A lone phenylalanine stood among the mostly charged side chains of a helical, acidic patch on the target, a DUF6483 family protein from Clostridium. The binder was a 125-residue nanobody, numbered here sequentially along its chain rather than by an antibody scheme. All structures and binding effects below were inferred by computation, not observed.

Target sequence, possibly a single domain: MLKSNNDSKVKININSNGNDAFKILFTKLVFYKDYNKAEDMLFKELEENKSEEIYDIGLEFYESLKKIDEEELLKSDFSLEEVLRGIEDLKRIMNSEI

Starting nanobody: EVQLVESGGGLVEAGGSLRLSCVASGLTSDIASMAWFRQVPGQEREFVSHIRWYVGKEYYADSVKGRFTISRDNAKNAMYLQMNELKPDDTAVYYCAATTSSKSGLREPSDFDFWGQGTQVTVSS

Predicted structure:
Amino acid sequence: MLKSNNDSKVKININSNGNDAFKILFTKLVFYKDYNKAEDMLFKELEENKSEEIYDIGLEFYESLKKIDEEELLKSDFSLEEVLRGIEDLKRIMNSEI
Amino acid sequence: EVQLVESGGGLVEAGGSLRLSCVASGLTSDIASMAWFRQVPGQEREFVSHIRWYVGKEYYADSVKGRFTISRDNAKNAMYLQMNELKPDDTAVYYCAATTSSKSGLREPSDFDFWGQGTQVTVSS
Repeated sequence: MLKSNNDSKVKININSNGNDAFKILFTKLVFYKDYNKAEDMLFKELEENKSEEIYDIGLEFYESLKKIDEEELLKSDFSLEEVLRGIEDLKRIMNSEI
Repeated sequence: EVQLVESGGGLVEAGGSLRLSCVASGLTSDIASMAWFRQVPGQEREFVSHIRWYVGKEYYADSVKGRFTISRDNAKNAMYLQMNELKPDDTAVYYCAATTSSKSGLREPSDFDFWGQGTQVTVSS
């Protein structure tokens, strides 16, 4: 598992054995700052396998991105607006009865 | 292989509404985004709107913002474009497009890998 604190302010805790395949792939995408692909993978996983652990990983991902300068986010084809929309979308999923 | 089929085009008076549909089939699980483009003969294809397939984020050209709404139905593998307050300048062939690329700035035809055959929208004054 790759870990980088010098190129990214996004931190993913991977101490749980559940959802291991998702966590490995998601962490890789975040490490390489491929945030749009990470976001797409996150929502695809939640649609297929709704899980509190995956939701918590998603929240941690977005909260960490809020701390990154918008200029740096833009270099990765992302933005603060997209971070805030992502958090709202996650909350909507968790409030869903389906 | 991904196949895209548009429908819902037609003739409508200015101020009217139309709803376009695009149904995707084949290896659709890798699609990251779908989009609508439009083309007037003799001009390049113009970006209209795109939607991130799983996250559901929507993006619009300035010329259609507030009048057009893109949406998706993952259960039907379908994307829609609700076009309201139509103007003669909206007259064009509308194309459905799809890509496996996960980017928010997908606005060029070269950004998209798969294309439908197009559906004609004609807005009369």

The nanobody initially met the site mainly through CDR2 and CDR3. Positions 29, 52, 54, 55, 57, 59, 72, 74 and 102 to 104 below are the binder's, and their contact partners are the target's.

## Mutant 1: S29G

Ser29, in CDR1, hydrogen-bonded through its backbone to the target's Lys44. With S29G, predicted affinity was essentially unchanged. Glycine kept the bond, which needs no side chain. The starting sequence remained the working design.

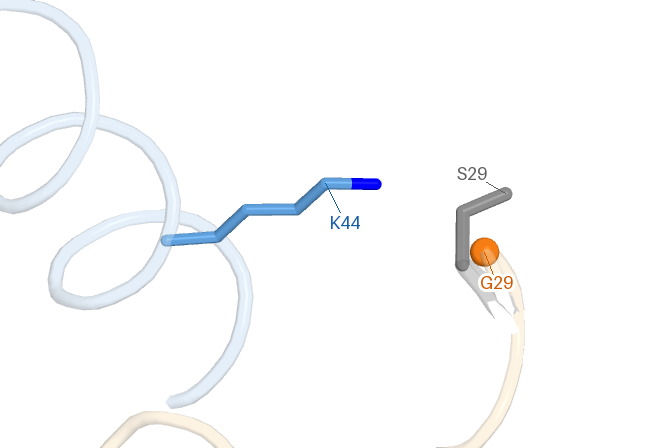
S29G beside the target's Lys44, with the old side chain gray, the new one orange and target residues blue. These views use one predicted model apiece and draw its polar contacts as dashes; the description keeps to bonds found in a majority of the models.

## Mutant 2: Y54Q/K103Y

Tyr54, in CDR2, lay against the target's Phe43 and Lys44, while Lys103, in CDR3, only grazed Asn36 and Asp77. Predicted affinity fell sharply for Y54Q/K103Y. The mutant could not be placed reliably. Losing the aromatic face at 54 may have been responsible, though the new tyrosine could also have interfered.

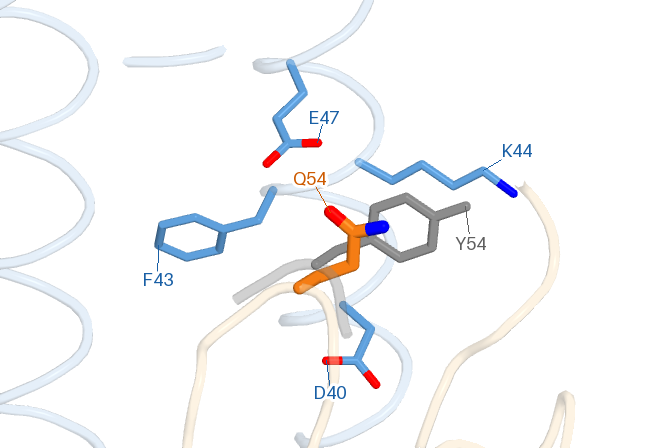
Y54Q with the target's Asp40, Phe43, Lys44 and Glu47.

## Mutant 3: R52T/Y59N

Arg52, in CDR2, formed salt bridges with the target's Glu39 and Asp40 and hydrogen-bonded to both the side chain and backbone of Asn36. Tyr59 merely brushed Glu82. R52T/Y59N ranked far lower, and no dependable binding geometry emerged. Threonine lacks arginine's reach and charge, a likely cause, although the substitutions were not separated.

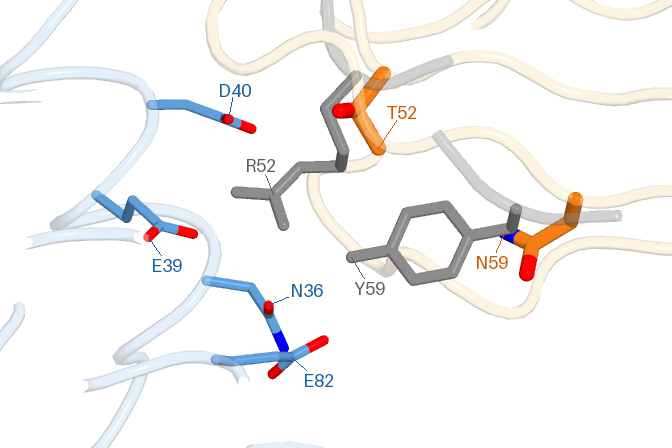
R52T/Y59N with the target's Asn36, Glu39, Asp40 and Glu82.

## Mutant 4: R52Q

R52Q changed only the arginine engaging Asn36, Glu39 and Asp40. By the model, this mutant was much less likely to bind, and its position was uncertain. Glutamine can donate hydrogen bonds but is shorter and neutral, so polarity alone apparently did not satisfy these carboxylates.

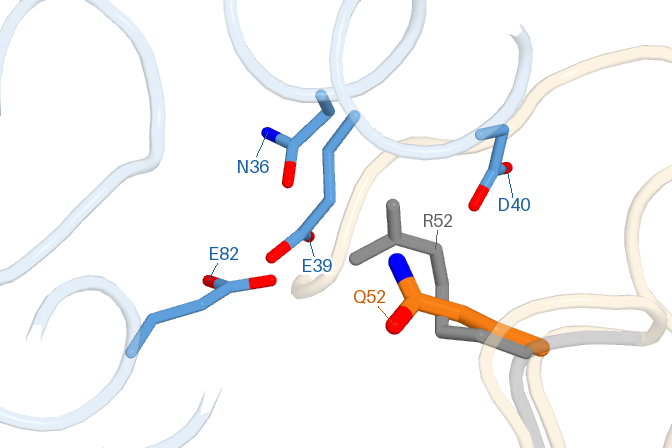
R52Q with the target's Asn36, Glu39, Asp40 and Glu82.

## Mutant 5: S102N/S104N

In CDR3, Ser102 rested against the target's Asn36 and Lys37 and hydrogen-bonded to Asp40, while Ser104 hydrogen-bonded to the loop residue Asp77. The modelled interface improved with S102N/S104N, which became the working design.

Asn102 preserved the serine's contacts. Asn104 kept the backbone-mediated bonds with Asp77 and traded the remaining one for bonds to Asn36 and Glu82. Elsewhere, framework Arg72 gained a salt bridge with Glu47, and Lys57 lost its bond to the Glu82 backbone. The longer amide at 104 plausibly helped by spanning more of the site, but neither substitution was tested alone.

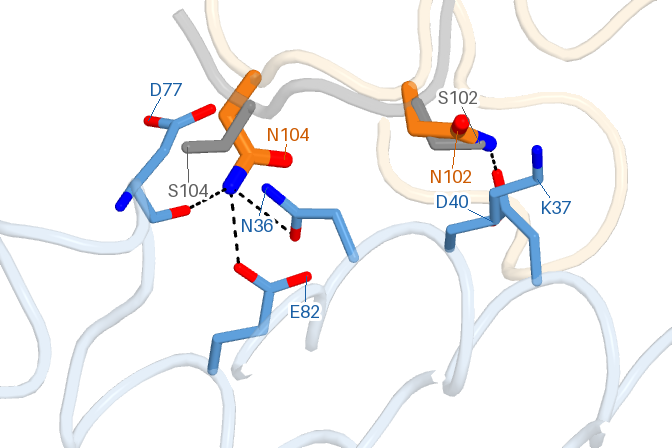
S102N/S104N with the target's Asn36, Lys37, Asp40, Asp77 and Glu82.

## Mutant 6: R52M

In the new working design, Arg52 reached the target's Glu82 as well as Asn36, Glu39 and Asp40. R52M decreased predicted affinity greatly, leaving no trustworthy placement. Methionine offers length without charge or side-chain hydrogen-bond donors, presumably a poor match for clustered acids.

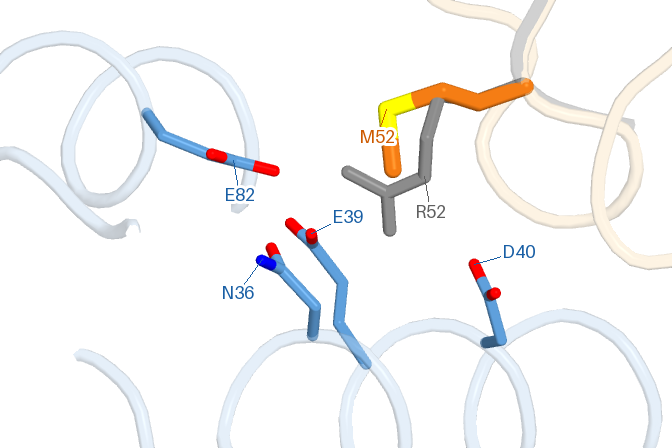
R52M, laid onto the earlier design's pose, with the target's Asn36, Glu39, Asp40 and Glu82.

## Mutant 7: R52T/K57R

R52T/K57R replaced Arg52, within that acidic cluster, and CDR2's Lys57, which paired with the target's Glu82 and lay against the like-charged Arg85. The mutant ranked far lower.

The nanobody shifted, Thr52 made no lasting contact, and the Tyr54 contact with Asp40 and the Arg72 bridge to Glu47 disappeared. Arg57 did form salt bridges with Glu39, Glu82 and Asp89, but these apparently could not compensate for losing Arg52.

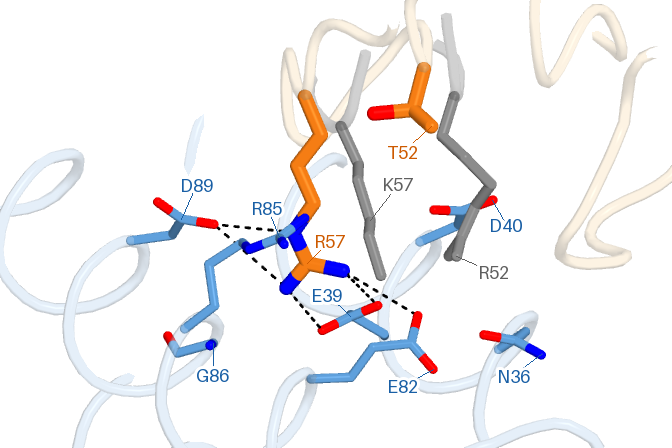
R52T/K57R with the target's Asn36, Glu39, Asp40, Glu82, Arg85 and Asp89.

## Mutant 8: N104H

Asn104 linked the target's Asn36, Asp77 and Glu82 through hydrogen bonds. On making N104H, the modelled interface deteriorated severely. Histidine simply leaned on Asp77 without those bonds, and Tyr54 lost touch with Asp40. The bulkier, rigid ring probably could not adopt the geometry available to serine or asparagine.

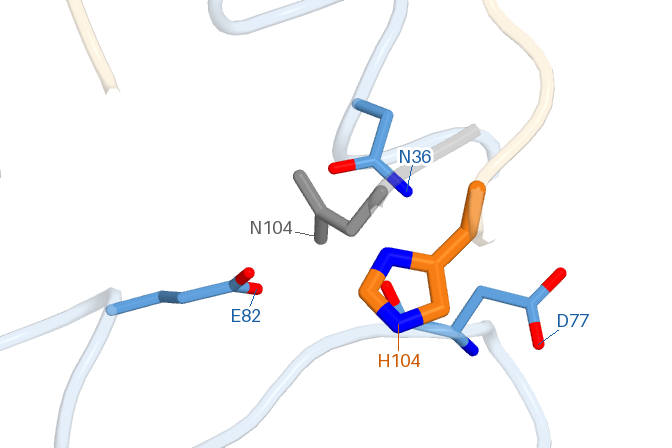
N104H with the target's Asn36, Asp77 and Glu82.

## Mutant 9: Y54T/K57W

Tyr54 now covered the target's Asp40 and Lys44, and Lys57 contacted Glu82 and Arg85. Predicted affinity fell steeply with Y54T/K57W, and the model settled on no reliable arrangement. The pair removed both a broad ring and a positive charge facing acids, and either loss might have sufficed.

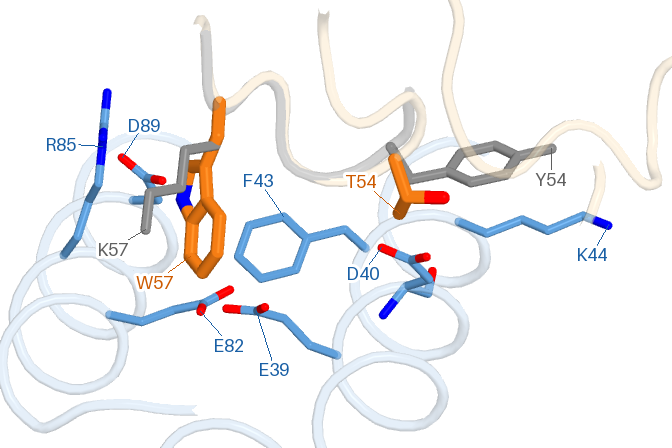
Y54T/K57W, laid onto the earlier design's pose, with the target's Asp40, Lys44, Glu82 and Arg85.

## Mutant 10: Y54N/N102T

Y54N/N102T altered the tyrosine over the target's Asp40 and Lys44, along with the asparagine that touched Asn36 and Lys37 and bonded to Asp40. This mutant was far less likely to bind, by the model, and could not be docked convincingly. A smaller polar residue at 54 again accompanied a large loss, though threonine's branching at 102 may have contributed.

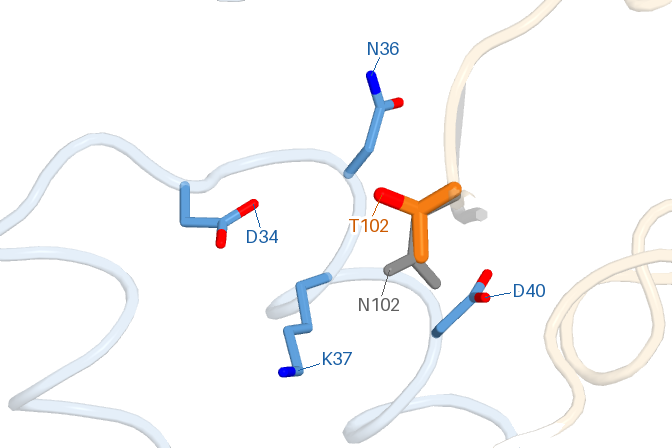
N102T with the target's Asp34, Asn36, Lys37 and Asp40.

## Mutant 11: V55A/K57R

Val55, in CDR2, sat against the target's Glu39 and Phe43, while Lys57 paired with Glu82 beside Arg85. Predicted affinity rose for V55A/K57R, and both substitutions entered the working design.

Ala55 kept only the Glu39 contact. Arg57 bridged Glu39, Glu82 and Asp89, still lying against Arg85 despite their like charges. Its broad guanidinium group probably served these scattered acids better than lysine's amine, this time with Arg52 in place. Alanine's share of the gain was unresolved.

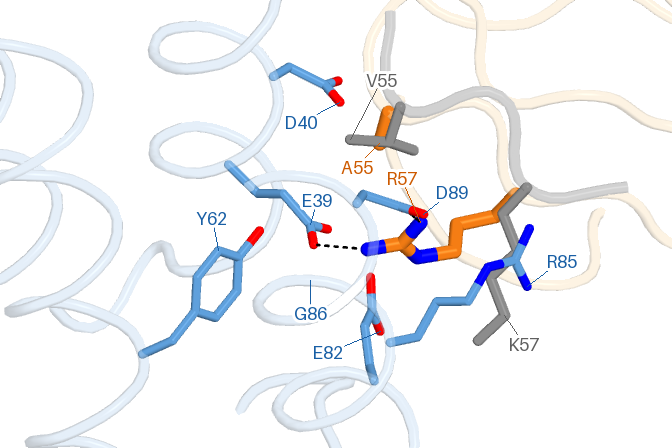
V55A/K57R with the target's Glu39, Asp40, Glu82, Arg85 and Asp89.

## Mutant 12: R52K

R52K retained the positive charge at the position engaging the target's Asn36, Glu39, Asp40 and Glu82. The mutant ranked lower, though less drastically than those with neutral replacements.

Lysine held only Asp40, and Arg57 lost its bridge to Glu82. Tyr54 and Ala55 moved from Asp40 and Glu39 toward Phe43, and the Ala55 backbone bonded to the target's Arg92. Charge seemed to preserve part of the interaction, while the full network needed arginine's spread of donors.

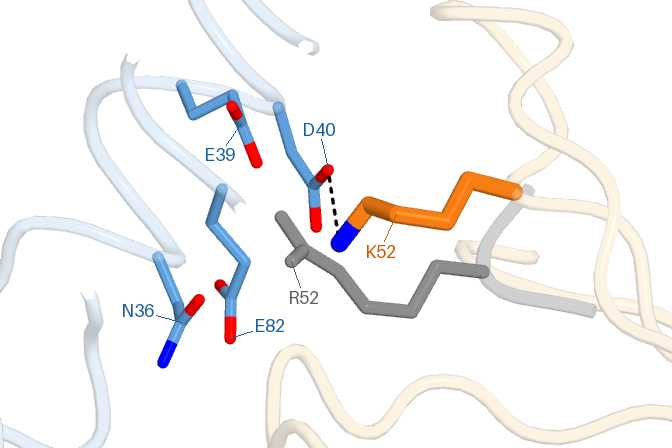
R52K with the target's Asn36, Glu39, Asp40 and Glu82.

## Mutant 13: R52S/N102D

Arg52 and Asn102 both contacted the target's Asn36 and Asp40. With R52S/N102D, predicted affinity decreased dramatically, and no credible complex formed in the model. Removing a positive charge and adding a negative one near Asp40 probably made the surfaces repel, although losing arginine could explain the result alone.

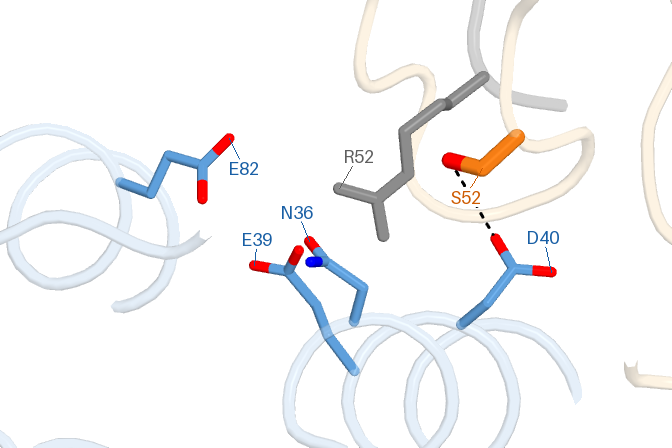
R52S with the target's Asn36, Glu39, Asp40 and Glu82.

## Mutant 14: Y54W

Y54W exchanged the ring lying over the target's Asp40 and Lys44 for a larger one. Predicted affinity increased, and the mutant became the working design. Tryptophan kept both contacts and extended to Glu47. These residues follow one face of a helix, and the indole likely covered more of their aliphatic stems.

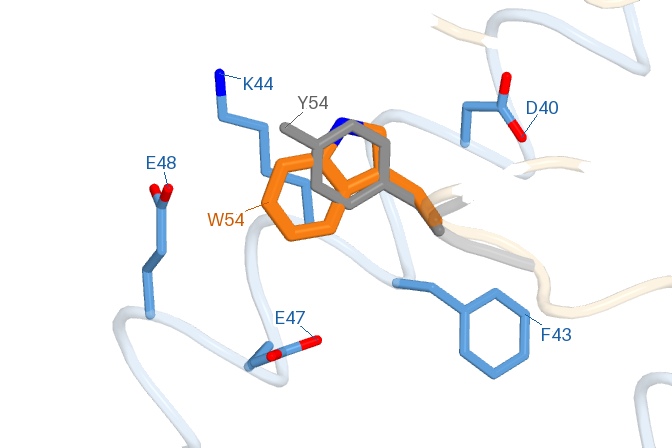
Y54W with the target's Asp40, Phe43, Lys44, Glu47 and Glu48.

## Mutant 15: W54Y/R57K

Trp54 spanned the target's Asp40, Lys44 and Glu47, and Arg57 bridged Glu39, Glu82 and Asp89. Restoring the original residues with W54Y/R57K made the modelled interface deteriorate.

Tyrosine no longer reached Glu47, and lysine kept only Asp89 as a salt-bridge partner while still touching Arg85. A new hydrogen bond from framework Asn74 to Glu47 evidently did not compensate. The result fitted the earlier gain from tryptophan but did not isolate position 57.

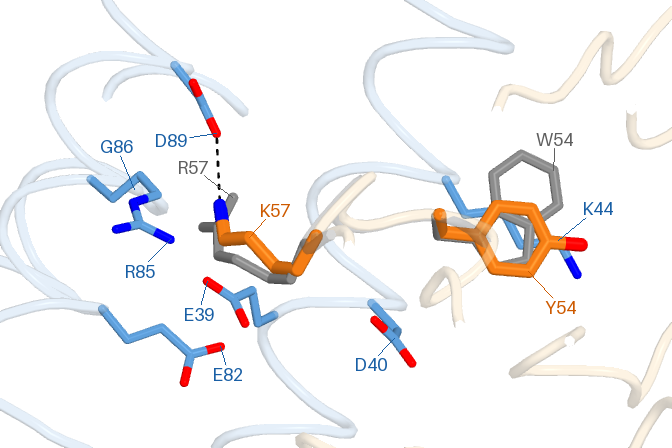
W54Y/R57K with the target's Glu39, Asp40, Lys44, Glu82, Arg85 and Asp89.

## Mutant 16: W54E/N102F

W54E/N102F replaced the indole along the target's Asp40, Lys44 and Glu47, and the amide that touched Asn36 and bonded to Asp40. The mutant ranked much lower.

Glu54 formed a salt bridge with Lys44 but gave up the ring's packing. Phe102 touched Lys37 and bonded to Asn36 through its backbone, losing Asp40. Ala55 and Arg57 gained some packing, yet Arg52 lost its hold on Asn36. Either an acid on this acidic face or a bulky ring beside Asn36 could have been to blame.

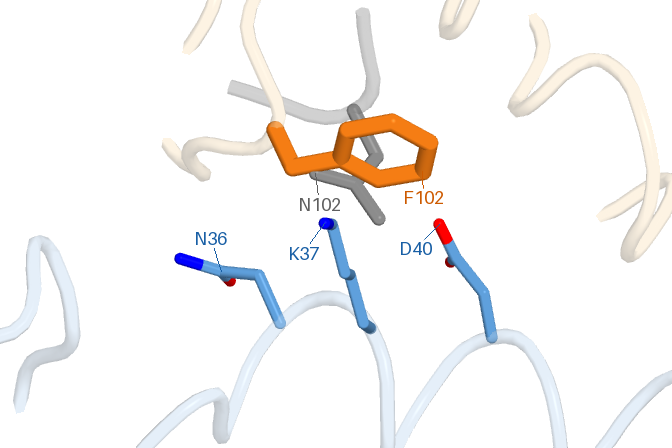
N102F with the target's Asn36, Lys37 and Asp40.

## What the predictions favored

The best design was mutant 14, carrying Y54W/V55A/K57R/S102N/S104N. It ranked far higher than the start, with a confidently predicted interface.

Final nanobody: EVQLVESGGGLVEAGGSLRLSCVASGLTSDIASMAWFRQVPGQEREFVSHIRWWAGREYYADSVKGRFTISRDNAKNAMYLQMNELKPDDTAVYYCAATTSNKNGLREPSDFDFWGQGTQVTVSS

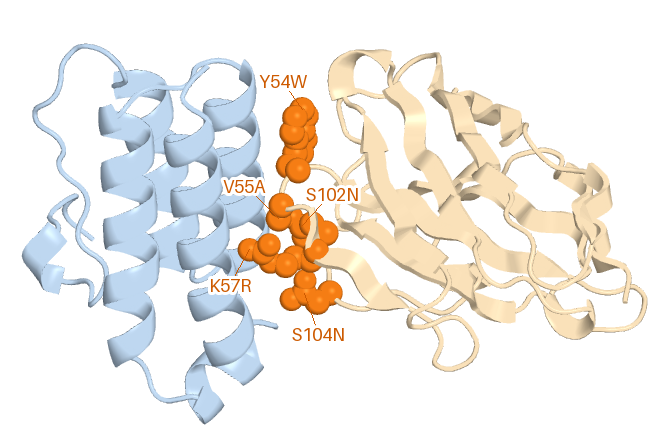
The final complex, with the target pale blue, the binder pale orange and side chains differing from the start as orange spheres.

The predictions favored arginine at binder position 52 above all, engaging the target's Asn36, Glu39, Asp40 and Glu82. Lysine was only a partial substitute. They also favored a large aromatic at 54, with tryptophan best among those tried, lying along Asp40, Lys44 and Glu47.

Support for arginine at 57, facing Glu39, Glu82 and Asp89, and for alanine at 55 came from paired substitutions. So did the preference for asparagine over serine at 102 and 104, where compact polar side chains bonded to Asp40 and to Asn36, Asp77 and Glu82, respectively. Framework Arg72 and Asn74 met Glu47 but were never varied.

The changes to avoid, by these predictions, were neutral residues at 52, histidine at 104 and, less certainly, nonaromatic residues at 54 or acidic or bulky ones at 102. The target's conspicuous Phe43 was not among the final contacts; the model favored positive charge and hydrogen-bond donors for the acids, with one broad ring along the helix.